The target was an HPt domain-containing protein from Micrococcaceae, or possibly one domain of it. Its binding site was a mostly helical surface with both nonpolar and charged side chains, and the binder was a 63-residue miniprotein.

Target sequence: MNADPVGVDPAVLSRLRLELDDDEGWFLFLRNFLNHLPRRIDKLRRGLAGADYEVSMDAVLSLKISCQMVGAERLAAMALQLQQSLLVGPDGGLCEIPGLEQVLGEISVLAGETAFVLEARVAQER

Starting binder sequence: MEEEEVKEFLEKFEKSKFENENGFKNFKKFLIKNNVSFPELKKLIKKFGFDKSEFIKWFAEYF

Co-folded model of the target and the binder:
């Protein structure tokens, strides 16, 4: 069983630790990522439910960038795909996105799995 | 993507930490418009001589 369908890249995590040159900073960084993740997804859902282009784009950019920083590659790729689907309508609203509920469900599931994997790695690193 | 525009935003960050929320909002809009990824941004941070660890910590807080 090849056990990382979540797509968290350990090399990115190791590189981040070297780049920060601060083990306590690395743990704080990951803790902050995990604390913010539910709020980023909630903001994304609210922006999309309200057909609000600016709120939706801000939320999906934040999700994409933060995931890239910790090596959550599958979640980052899903955020990028959603970002590319966000189109402003003629009146400044948000164009309909085919399959949006399925995409949001997949993002939510993967976010929970991503959080679990990162929590486990933080525990292994003490 | 215009690297000089990225440099200007990074200089604004060092100067003011985007204390004005509009400055940060404009930076986010620029990143969206130019489809700038974090790996690309890290390369430019290094290229222009900015403090990578401080910038990464700031990004984690504000993104």
């Amino acid at each position: 069983m090849n056990a990382d369908p979540v797509g968290v890249d350990p090399a990115v995590l190791s590189r981040l630790r070297l780049e920060l040159d601060d083990d306590e900073g690395w743990f704080l960084f990951l803790r902050n990522f995990l604390n913010h993740l539910p709020r980023r997804i909630d903001k994304l859902r609210r922006g999309l439910a309200g057909a609000d282009y600016e709120v939706s784009m801000d939320a999906v950019l934040s999700l994409k960038i933060s995931c890239q920083m910790v090596g959550a590659e599958r979640l980052a790729a899903m955020a990028l795909q959603l970002q590319q689907s966000l189109l402003v309508g003629p009146d400044g609203g948000l164009c309909e996105i085919p399959g949006l509920e399925q995409v949001l469900g997949e993002i939510s599931v993967l976010a929970g799995e991503t959080a679990f994997v990162l929590e486990a790695r933080v525990a292994q690193e003490r | 993507m215009e690297e000089e525009e990225v440099k200007e935003f990074l200089e604004k960050f060092e100067k003011s930490k985007f204390e004005n929320e509009n400055g940060f909002k404009n930076f986010k809009k620029f990143l969206i418009k130019n489809n700038v990824s974090f790996p690309e941004l890290k390369k430019l941070i290094k290229k222009f001589g900015f403090d990578k660890s401080e910038f990464i910590k700031w990004f984690a807080e504000y993104f």

All structures and effects were computed, and none was measured experimentally. Each mutant was built on and compared with the best design so far, called the reference.

The K17N/I32G/A60G mutant's predicted affinity increased, and it became the reference. The starting binder could not be placed reliably on the target. Now the backbone of Gly32, in binder helix 2, hydrogen-bonded to target Lys64, and that of Gly60, in helix 4, to target His36, while binder loop residue Asn17 made no lasting contact. Removing side chains may have let the helices approach the target, although no substitution was tested alone.

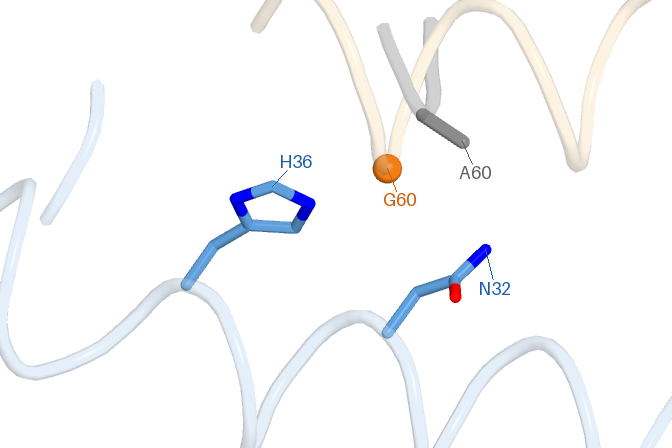
A60G near target Asn32 and His36, with the old binder laid onto the new pose (old side chain gray, new residue orange, target residues blue). The close-ups each come from a single predicted structure, whose polar contacts are dashed; a bond that most other predictions lack is treated as absent in the text.

Relative to the reference, N20D/K57F/F59I made the modelled interaction much stronger, and all three were carried forward. In binder helix 4, Phe59 had rested against target Phe29, Ser66 and Met69, with a backbone hydrogen bond to Arg40; the smaller Ile59 kept only Met69. Phe57 replaced an unengaged lysine and brushed target Leu20, Leu28, Phe29 and Asn32, while binder position 20 remained uninvolved. The pose shifted, taking binder Phe38 from target Leu16 and Glu19 to Ile65 and Gln68, so the gain may reflect a better overall fit.

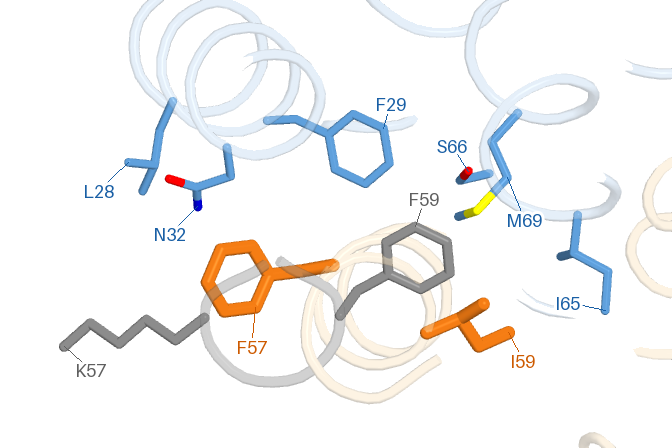
F59I and K57F with target Leu28, Phe29, Asn32, Ile65, Ser66 and Met69.

For predicted binding, K28Q/K42H/F63W was highly detrimental, leaving no reliable pose. Binder Lys28 had formed a salt bridge with target Asp58, and binder Lys42 another with target Glu19. The binder's terminal Phe63 had lain against target Ile65. Neither glutamine nor a mostly neutral histidine replaces lysine's charge, and tryptophan may have been too bulky.

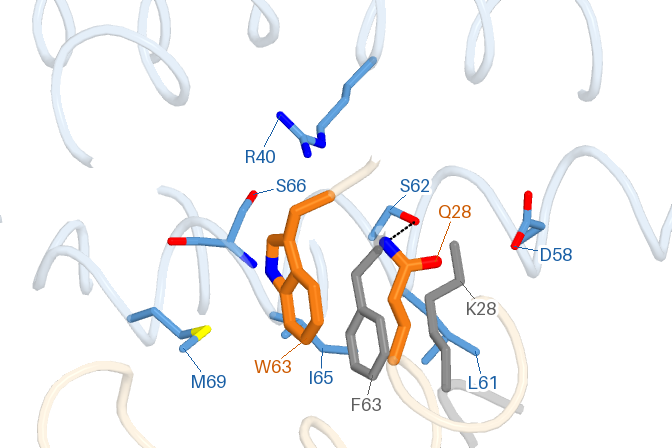
F63W and K28Q amid target residues including Asp58, Leu61, Ser62 and Ile65.

With K29F/G32I/S53H, computed binding went down sharply, and the binder's placement became uncertain. Ser53, in binder helix 4, had touched target Leu20 and hydrogen-bonded to Asp21, whereas binder Lys29 and Gly32 had only grazed the surface around target Leu61. Every substitution added bulk or branching, so crowding is a possible cause.

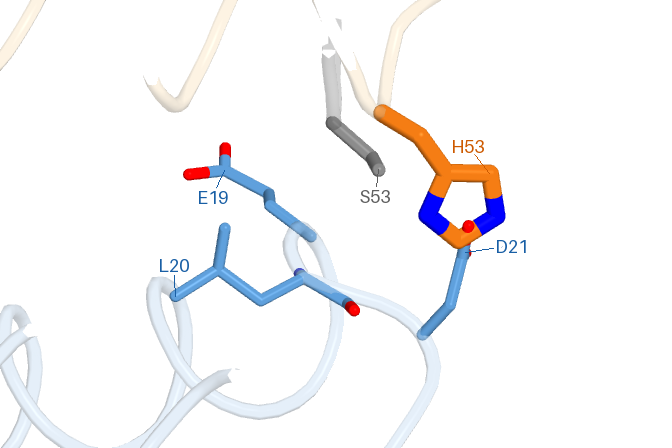
S53H near target Glu19, Leu20 and Asp21, with the mutant laid onto the earlier pose.

The binder carrying K28Y/S53N fell far short of the reference in predicted binding, and no dependable complex emerged. Binder Lys28 had used its whole side chain, lying along target Leu61 while reaching Asp58 and hydrogen-bonding to Ser62. Tyrosine cannot reproduce that flexible stalk with a positive tip, though the asparagine may also have contributed.

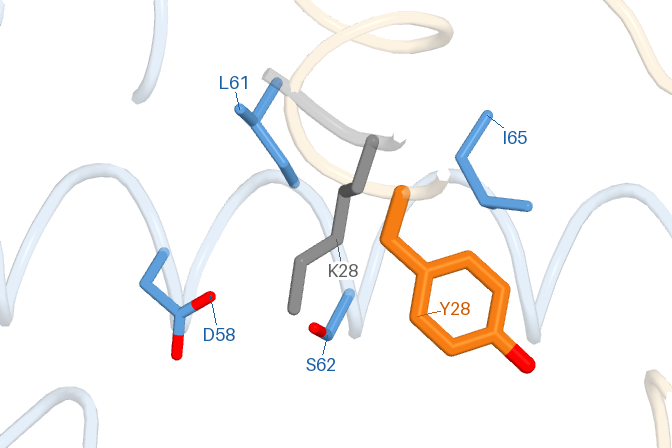
K28Y with target Asp58, Leu61, Ser62 and Ile65.

The substitutions F38P and G60A brought a steep decline in modelled binding. In binder helix 3, Pro38 still met target Gln68 and Met69 but lost phenylalanine's contact with Ile65 and its backbone hydrogen bond to Gln68, consistent with proline having no amide hydrogen. Binder Ala60 touched target Phe29 but lacked the backbone bond that glycine had made to target Arg40. The lost bonds may have outweighed the new packing.

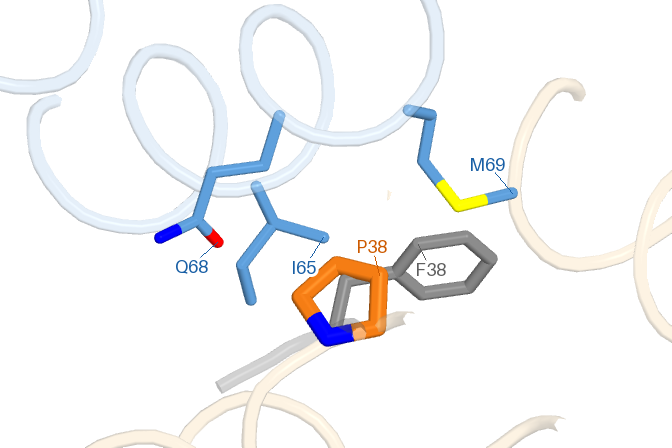
F38P beside target Ile65, Gln68 and Met69.

The G23L/E61V mutant's predicted affinity decreased. Binder position 23 had no persistent contact with either side chain. Glu61, in binder helix 4, had hydrogen-bonded to target Asn32, which the nonpolar valine only skimmed. That makes E61V the likelier cause, although packing against target Ile65 and Leu16 also diminished elsewhere.

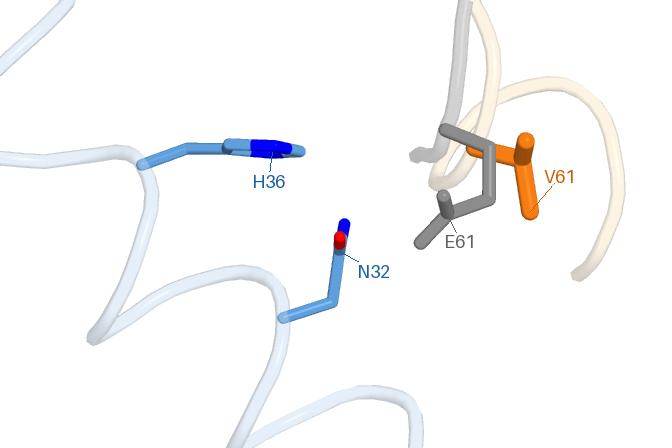
E61V near target Asn32 and His36.

Compared with the reference, K28N/G60Q/E61N made the computed interaction much weaker, with no trustworthy pose. At binder position 28, a short, neutral asparagine could not supply the salt bridge to target Asp58. The other substitutions altered the stretch of helix 4 that had bonded to target Arg40 and Asn32, where glutamine may not have fitted in glycine's place.

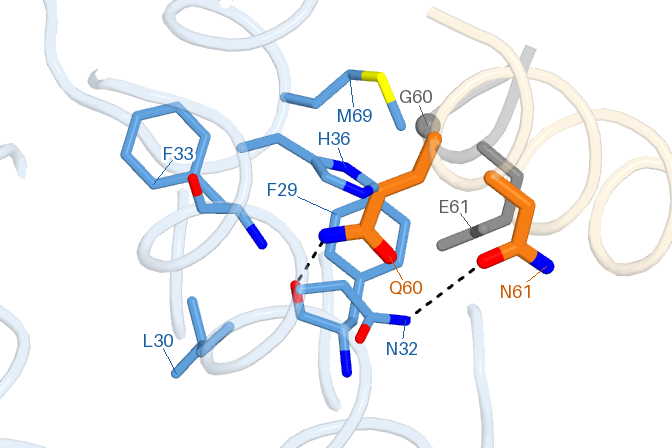
G60Q and E61N among target residues including Phe29, Asn32, Phe33 and His36.

As far as predicted binding went, F38L/K42D/S53N was very harmful. The pose moved, and binder Leu38 left target Ile65, Gln68 and Met69 for Leu16, Leu20 and Phe29. Binder Asp42 lay against target Leu20, and binder Asn53 against target Leu28. The salt bridges from binder positions 42 and 52 to target Glu19 disappeared. Placing an acid near that glutamate may have encouraged the rearrangement.

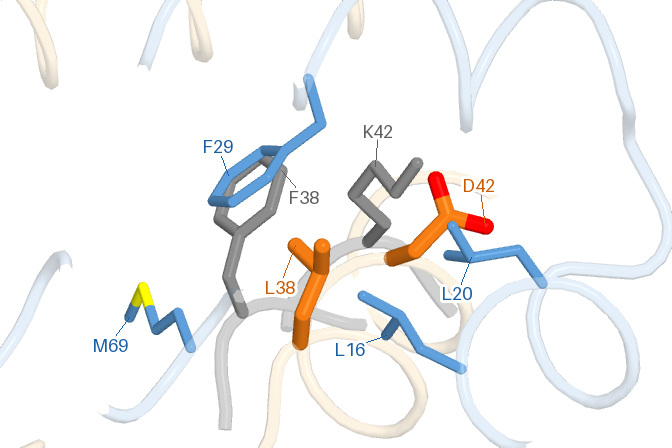
F38L and K42D with target Leu16, Leu20, Phe29 and Met69, the old binder laid onto the new pose.

With F38Y/F57D/G60Y, expected binding dropped steeply, and the binder had no well-defined position. F57D put a charge where the binder had faced target Leu20, Leu28 and Phe29, and burying a carboxylate among such nonpolar groups is costly. The tyrosines added a hydroxyl to the already packed binder Phe38 and a whole ring at Gly60. Any of these could have disrupted the fit.

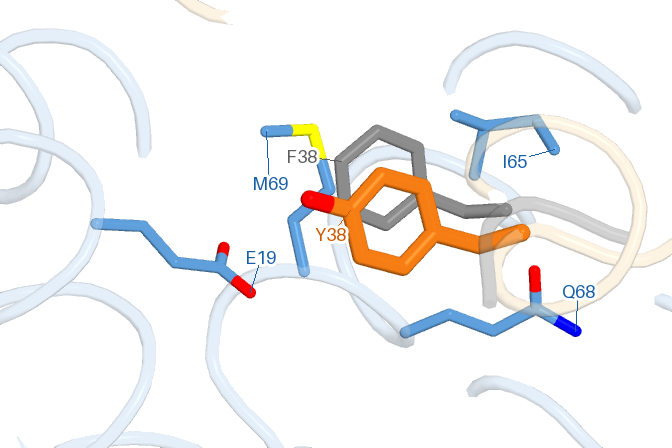
F38Y with target Glu19, Ile65, Gln68 and Met69.

The binder carrying F27L/S37T/Y62K roughly matched the reference in predicted binding and was not kept. Binder positions 27 and 62 had no stable target contact before or after, and the loop residue at 37 only brushed target Gln68 as either serine or threonine. These peripheral positions seemed tolerant, even though binder Ile56 lost contact with target Leu16 and Met69.

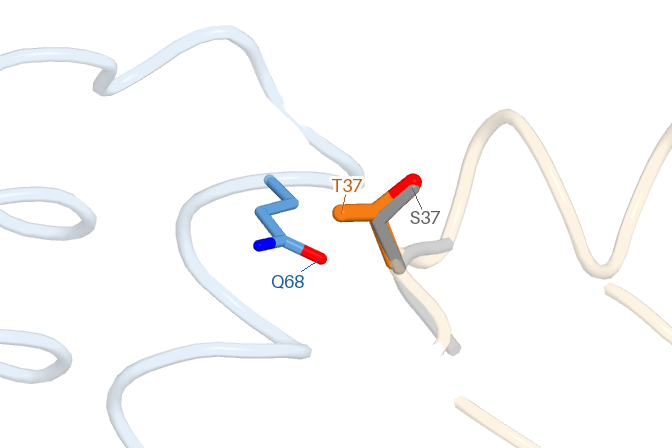
S37T beside target Gln68.

Introducing K29R/I56H/E61P caused a large decline in computed binding and left the pose unresolved. Ile56, in binder helix 4, had nestled among target Leu16, Glu19, Leu20, Phe29 and Met69, a largely hydrophobic patch probably ill suited to polar histidine. Proline also removed the side chain that had bonded to target Asn32 and may have distorted the helix. K29R, at the rim, preserved the charge.

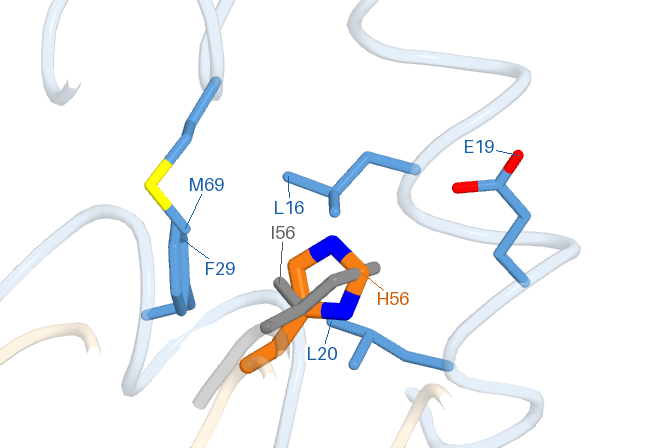
I56H with target Leu16, Glu19, Leu20, Phe29 and Met69.

The K29H/K42Q/I56N mutant's predicted affinity decreased greatly. Binder His29 gained packing against target Met57, Asp58 and Leu61, plus a hydrogen bond to Asp58. However, binder Gln42 lost the salt bridge to target Glu19, and binder Asn56 hardly reached target Phe29 and Met69. New contacts at the rim apparently could not repay the losses in and around the hydrophobic patch.

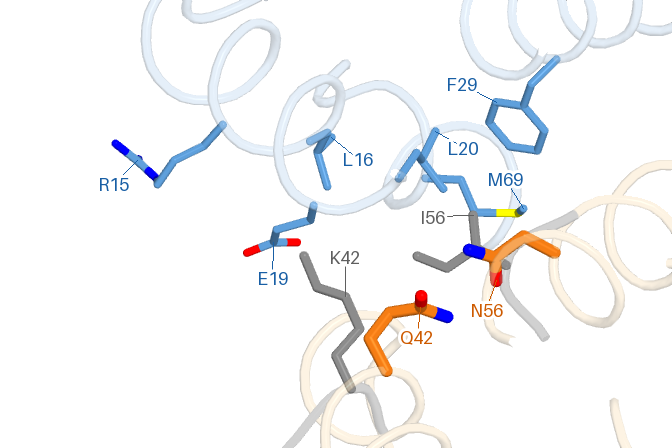
I56N and K42Q with target Arg15, Leu16, Glu19, Leu20, Phe29 and Met69.

Relative to the reference, F38G/F63L made the modelled interaction far weaker. Binder Leu63 kept the backbone hydrogen bond to target Ser62 and sat against Ser62, Ile65 and Ser66. Binder Gly38, by contrast, made only glancing contact with target Gln68 and Met69 and lost its backbone bond, while binder Ile56 slipped off target Leu16 and Phe29. The contacts point more toward the missing ring at 38, without proving it responsible.

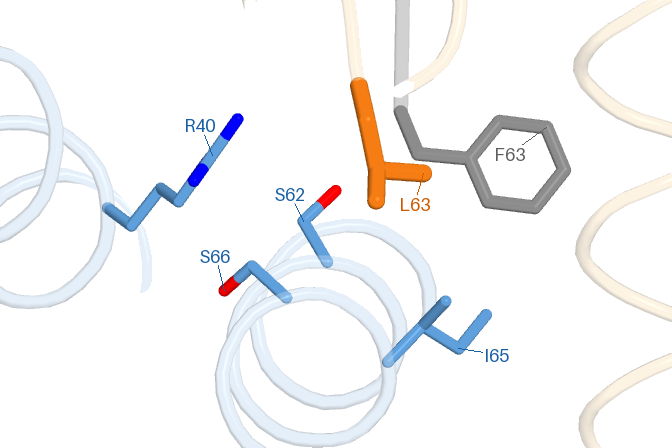
F63L with target Arg40, Ser62, Ile65 and Ser66.

For predicted binding, I56H/F57V/F63N was strongly detrimental, and no convincing pose remained. Polar side chains replaced binder Ile56, in the hydrophobic patch, and Phe63, against target Ile65, while valine shortened the reach of position 57. Together they probably removed too much of the binder's nonpolar face.

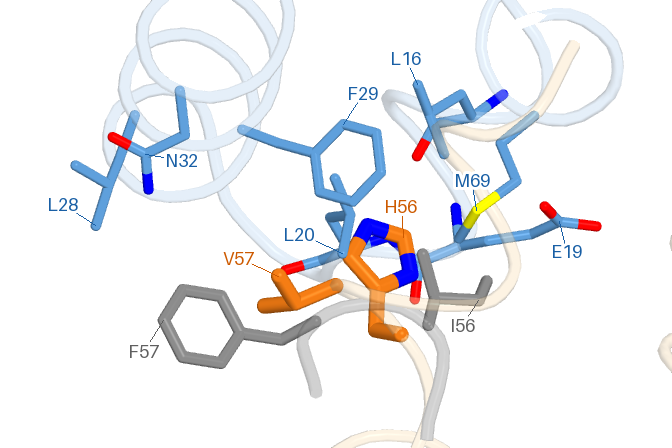
I56H and F57V near target residues including Leu16, Leu20, Phe29 and Met69, with the mutant laid onto the earlier pose.

With P39S/I56L/F63Y, computed binding fell a long way. Binder Ser39 lost only a faint contact with target Gln68, and binder Tyr63 retained target Ser62 and Ile65 while adding Leu61. Binder Leu56, however, touched only target Glu19, abandoning Leu16, Leu20, Phe29 and Met69. Leucine and isoleucine differ only in branching, which suggests that shape mattered here as well as hydrophobicity, though I56L was not isolated.

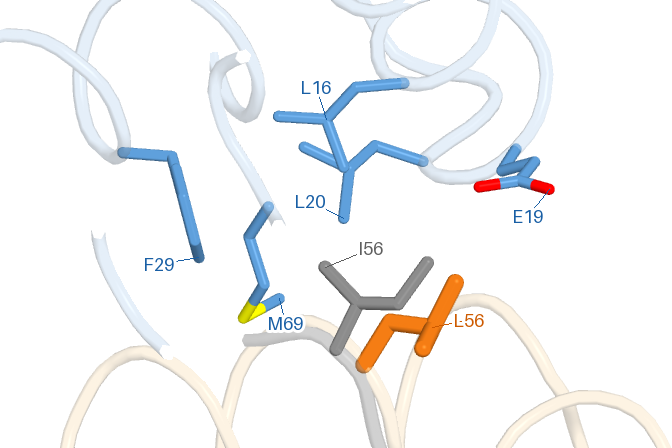
I56L with target Leu16, Glu19, Leu20, Phe29 and Met69.

The binder carrying K42L/S53K outperformed the reference in predicted binding and took its place. Binder Lys42 had paired with target Glu19 but also sat near the like-charged target Arg15. Leu42 kept the packing against Glu19 without that repulsion, and binder Lys46 took up a salt bridge to the glutamate. Binder Lys53 still lay against target Leu20, exchanging serine's hydrogen bond to Asp21 for one to the Leu20 backbone. Relieving repulsion while preserving packing may have helped, since the earlier Gln42 had lost contact altogether, but either substitution could account for the gain.

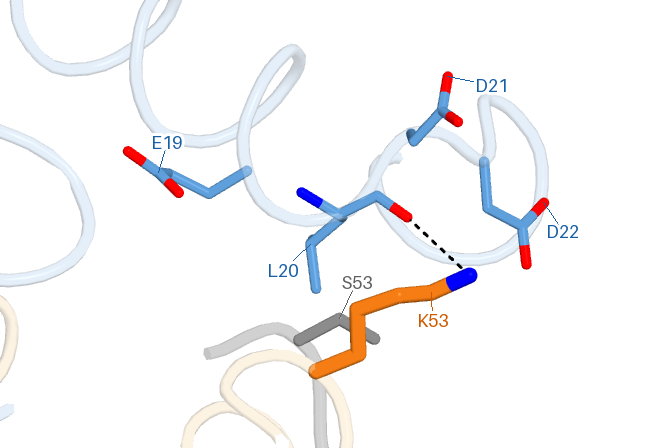
S53K with target Glu19, Leu20, Asp21 and Asp22.

The substitutions K29L, S37T and K52A produced essentially no change in modelled binding, so the reference stood. Binder Leu29 gave up a salt bridge to target Glu54, binder Ala52 gave up one to target Glu19, and Thr37 remained marginal. Exposed ion pairs often contribute little because water competes for them. New packing of binder Lys46 and Ile56 against target Glu19 may also have compensated.

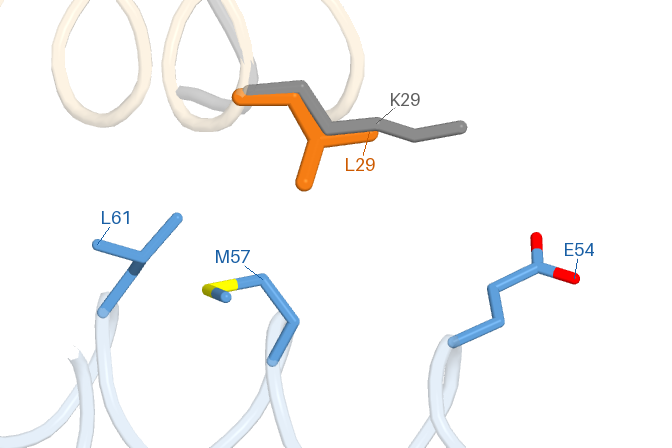
K29L with target Glu54, Met57 and Leu61.

The G32Y/P39K/I56M mutant's predicted affinity decreased sharply. Binder Tyr32 gained contacts with target Met57, Leu61 and Gln83, while Lys39 found no lasting partner. Binder Met56 held target Leu16 and Phe29 but lost Leu20 and Met69. The backbone bond from binder Phe38 to target Gln68 also vanished, as did the contacts of binder Leu42 and Lys46 with target Glu19. Again, extra packing at the rim seemed unable to offset a poorer central fit.

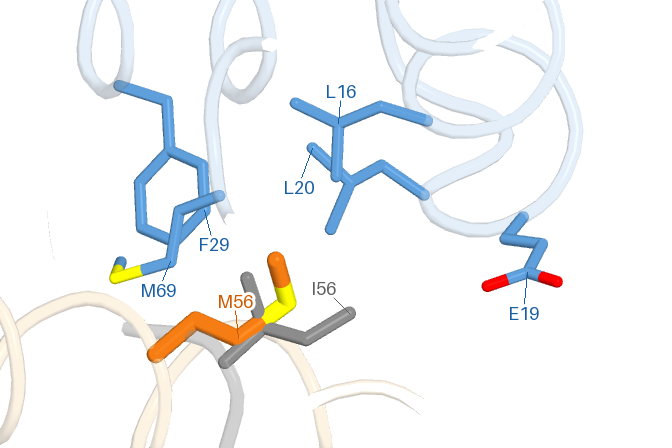
I56M with target Leu16, Glu19, Leu20, Phe29 and Met69.

The best design overall was the K42L/S53K mutant, which also carried K17N, N20D, I32G, K57F, F59I and A60G. It had a confidently modelled interface and was predicted to bind far better than the starting binder.

Final binder sequence: MEEEEVKEFLEKFEKSNFEDENGFKNFKKFLGKNNVSFPELLKLIKKFGFDKKEFIFWIGEYF

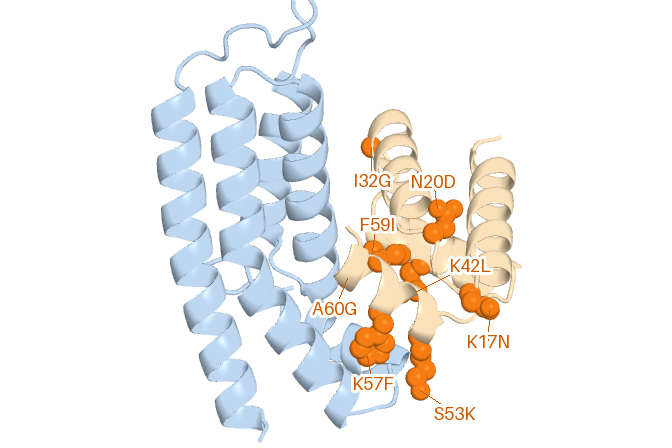
The final complex, with the target pale blue, the binder pale orange and side chains that differ from the start as orange spheres.

The predictions favored a binder that covered the target's hydrophobic patch of Leu16, Leu20, Phe29 and Met69 with isoleucine at position 56, supported by Phe57, Ile59 and Phe38, while Phe63 covered target Ile65. They also favored glycine at binder positions 32 and 60, and backbone hydrogen bonds from positions 38, 60 and 63 to target Gln68, Arg40 and Ser62, respectively. Around this center, the preferred binder offered Lys28 to target Asp58 and Ser62, Glu61 to target Asn32, Leu42 and Lys46 to target Glu19, and Lys53 to the backbone of target Leu20. The salt bridges from binder Lys29 and Lys52 appeared dispensable.

Because substitutions always came in groups, the cautions remain inferences. The predictions argued against polar or differently shaped side chains at binder position 56, replacing Phe38, removing the charge at 28, enlarging Gly32 or Gly60, and placing an acid at 42 or 57. Above all, they favored preserving the central hydrophobic fit over adding contacts at its edge.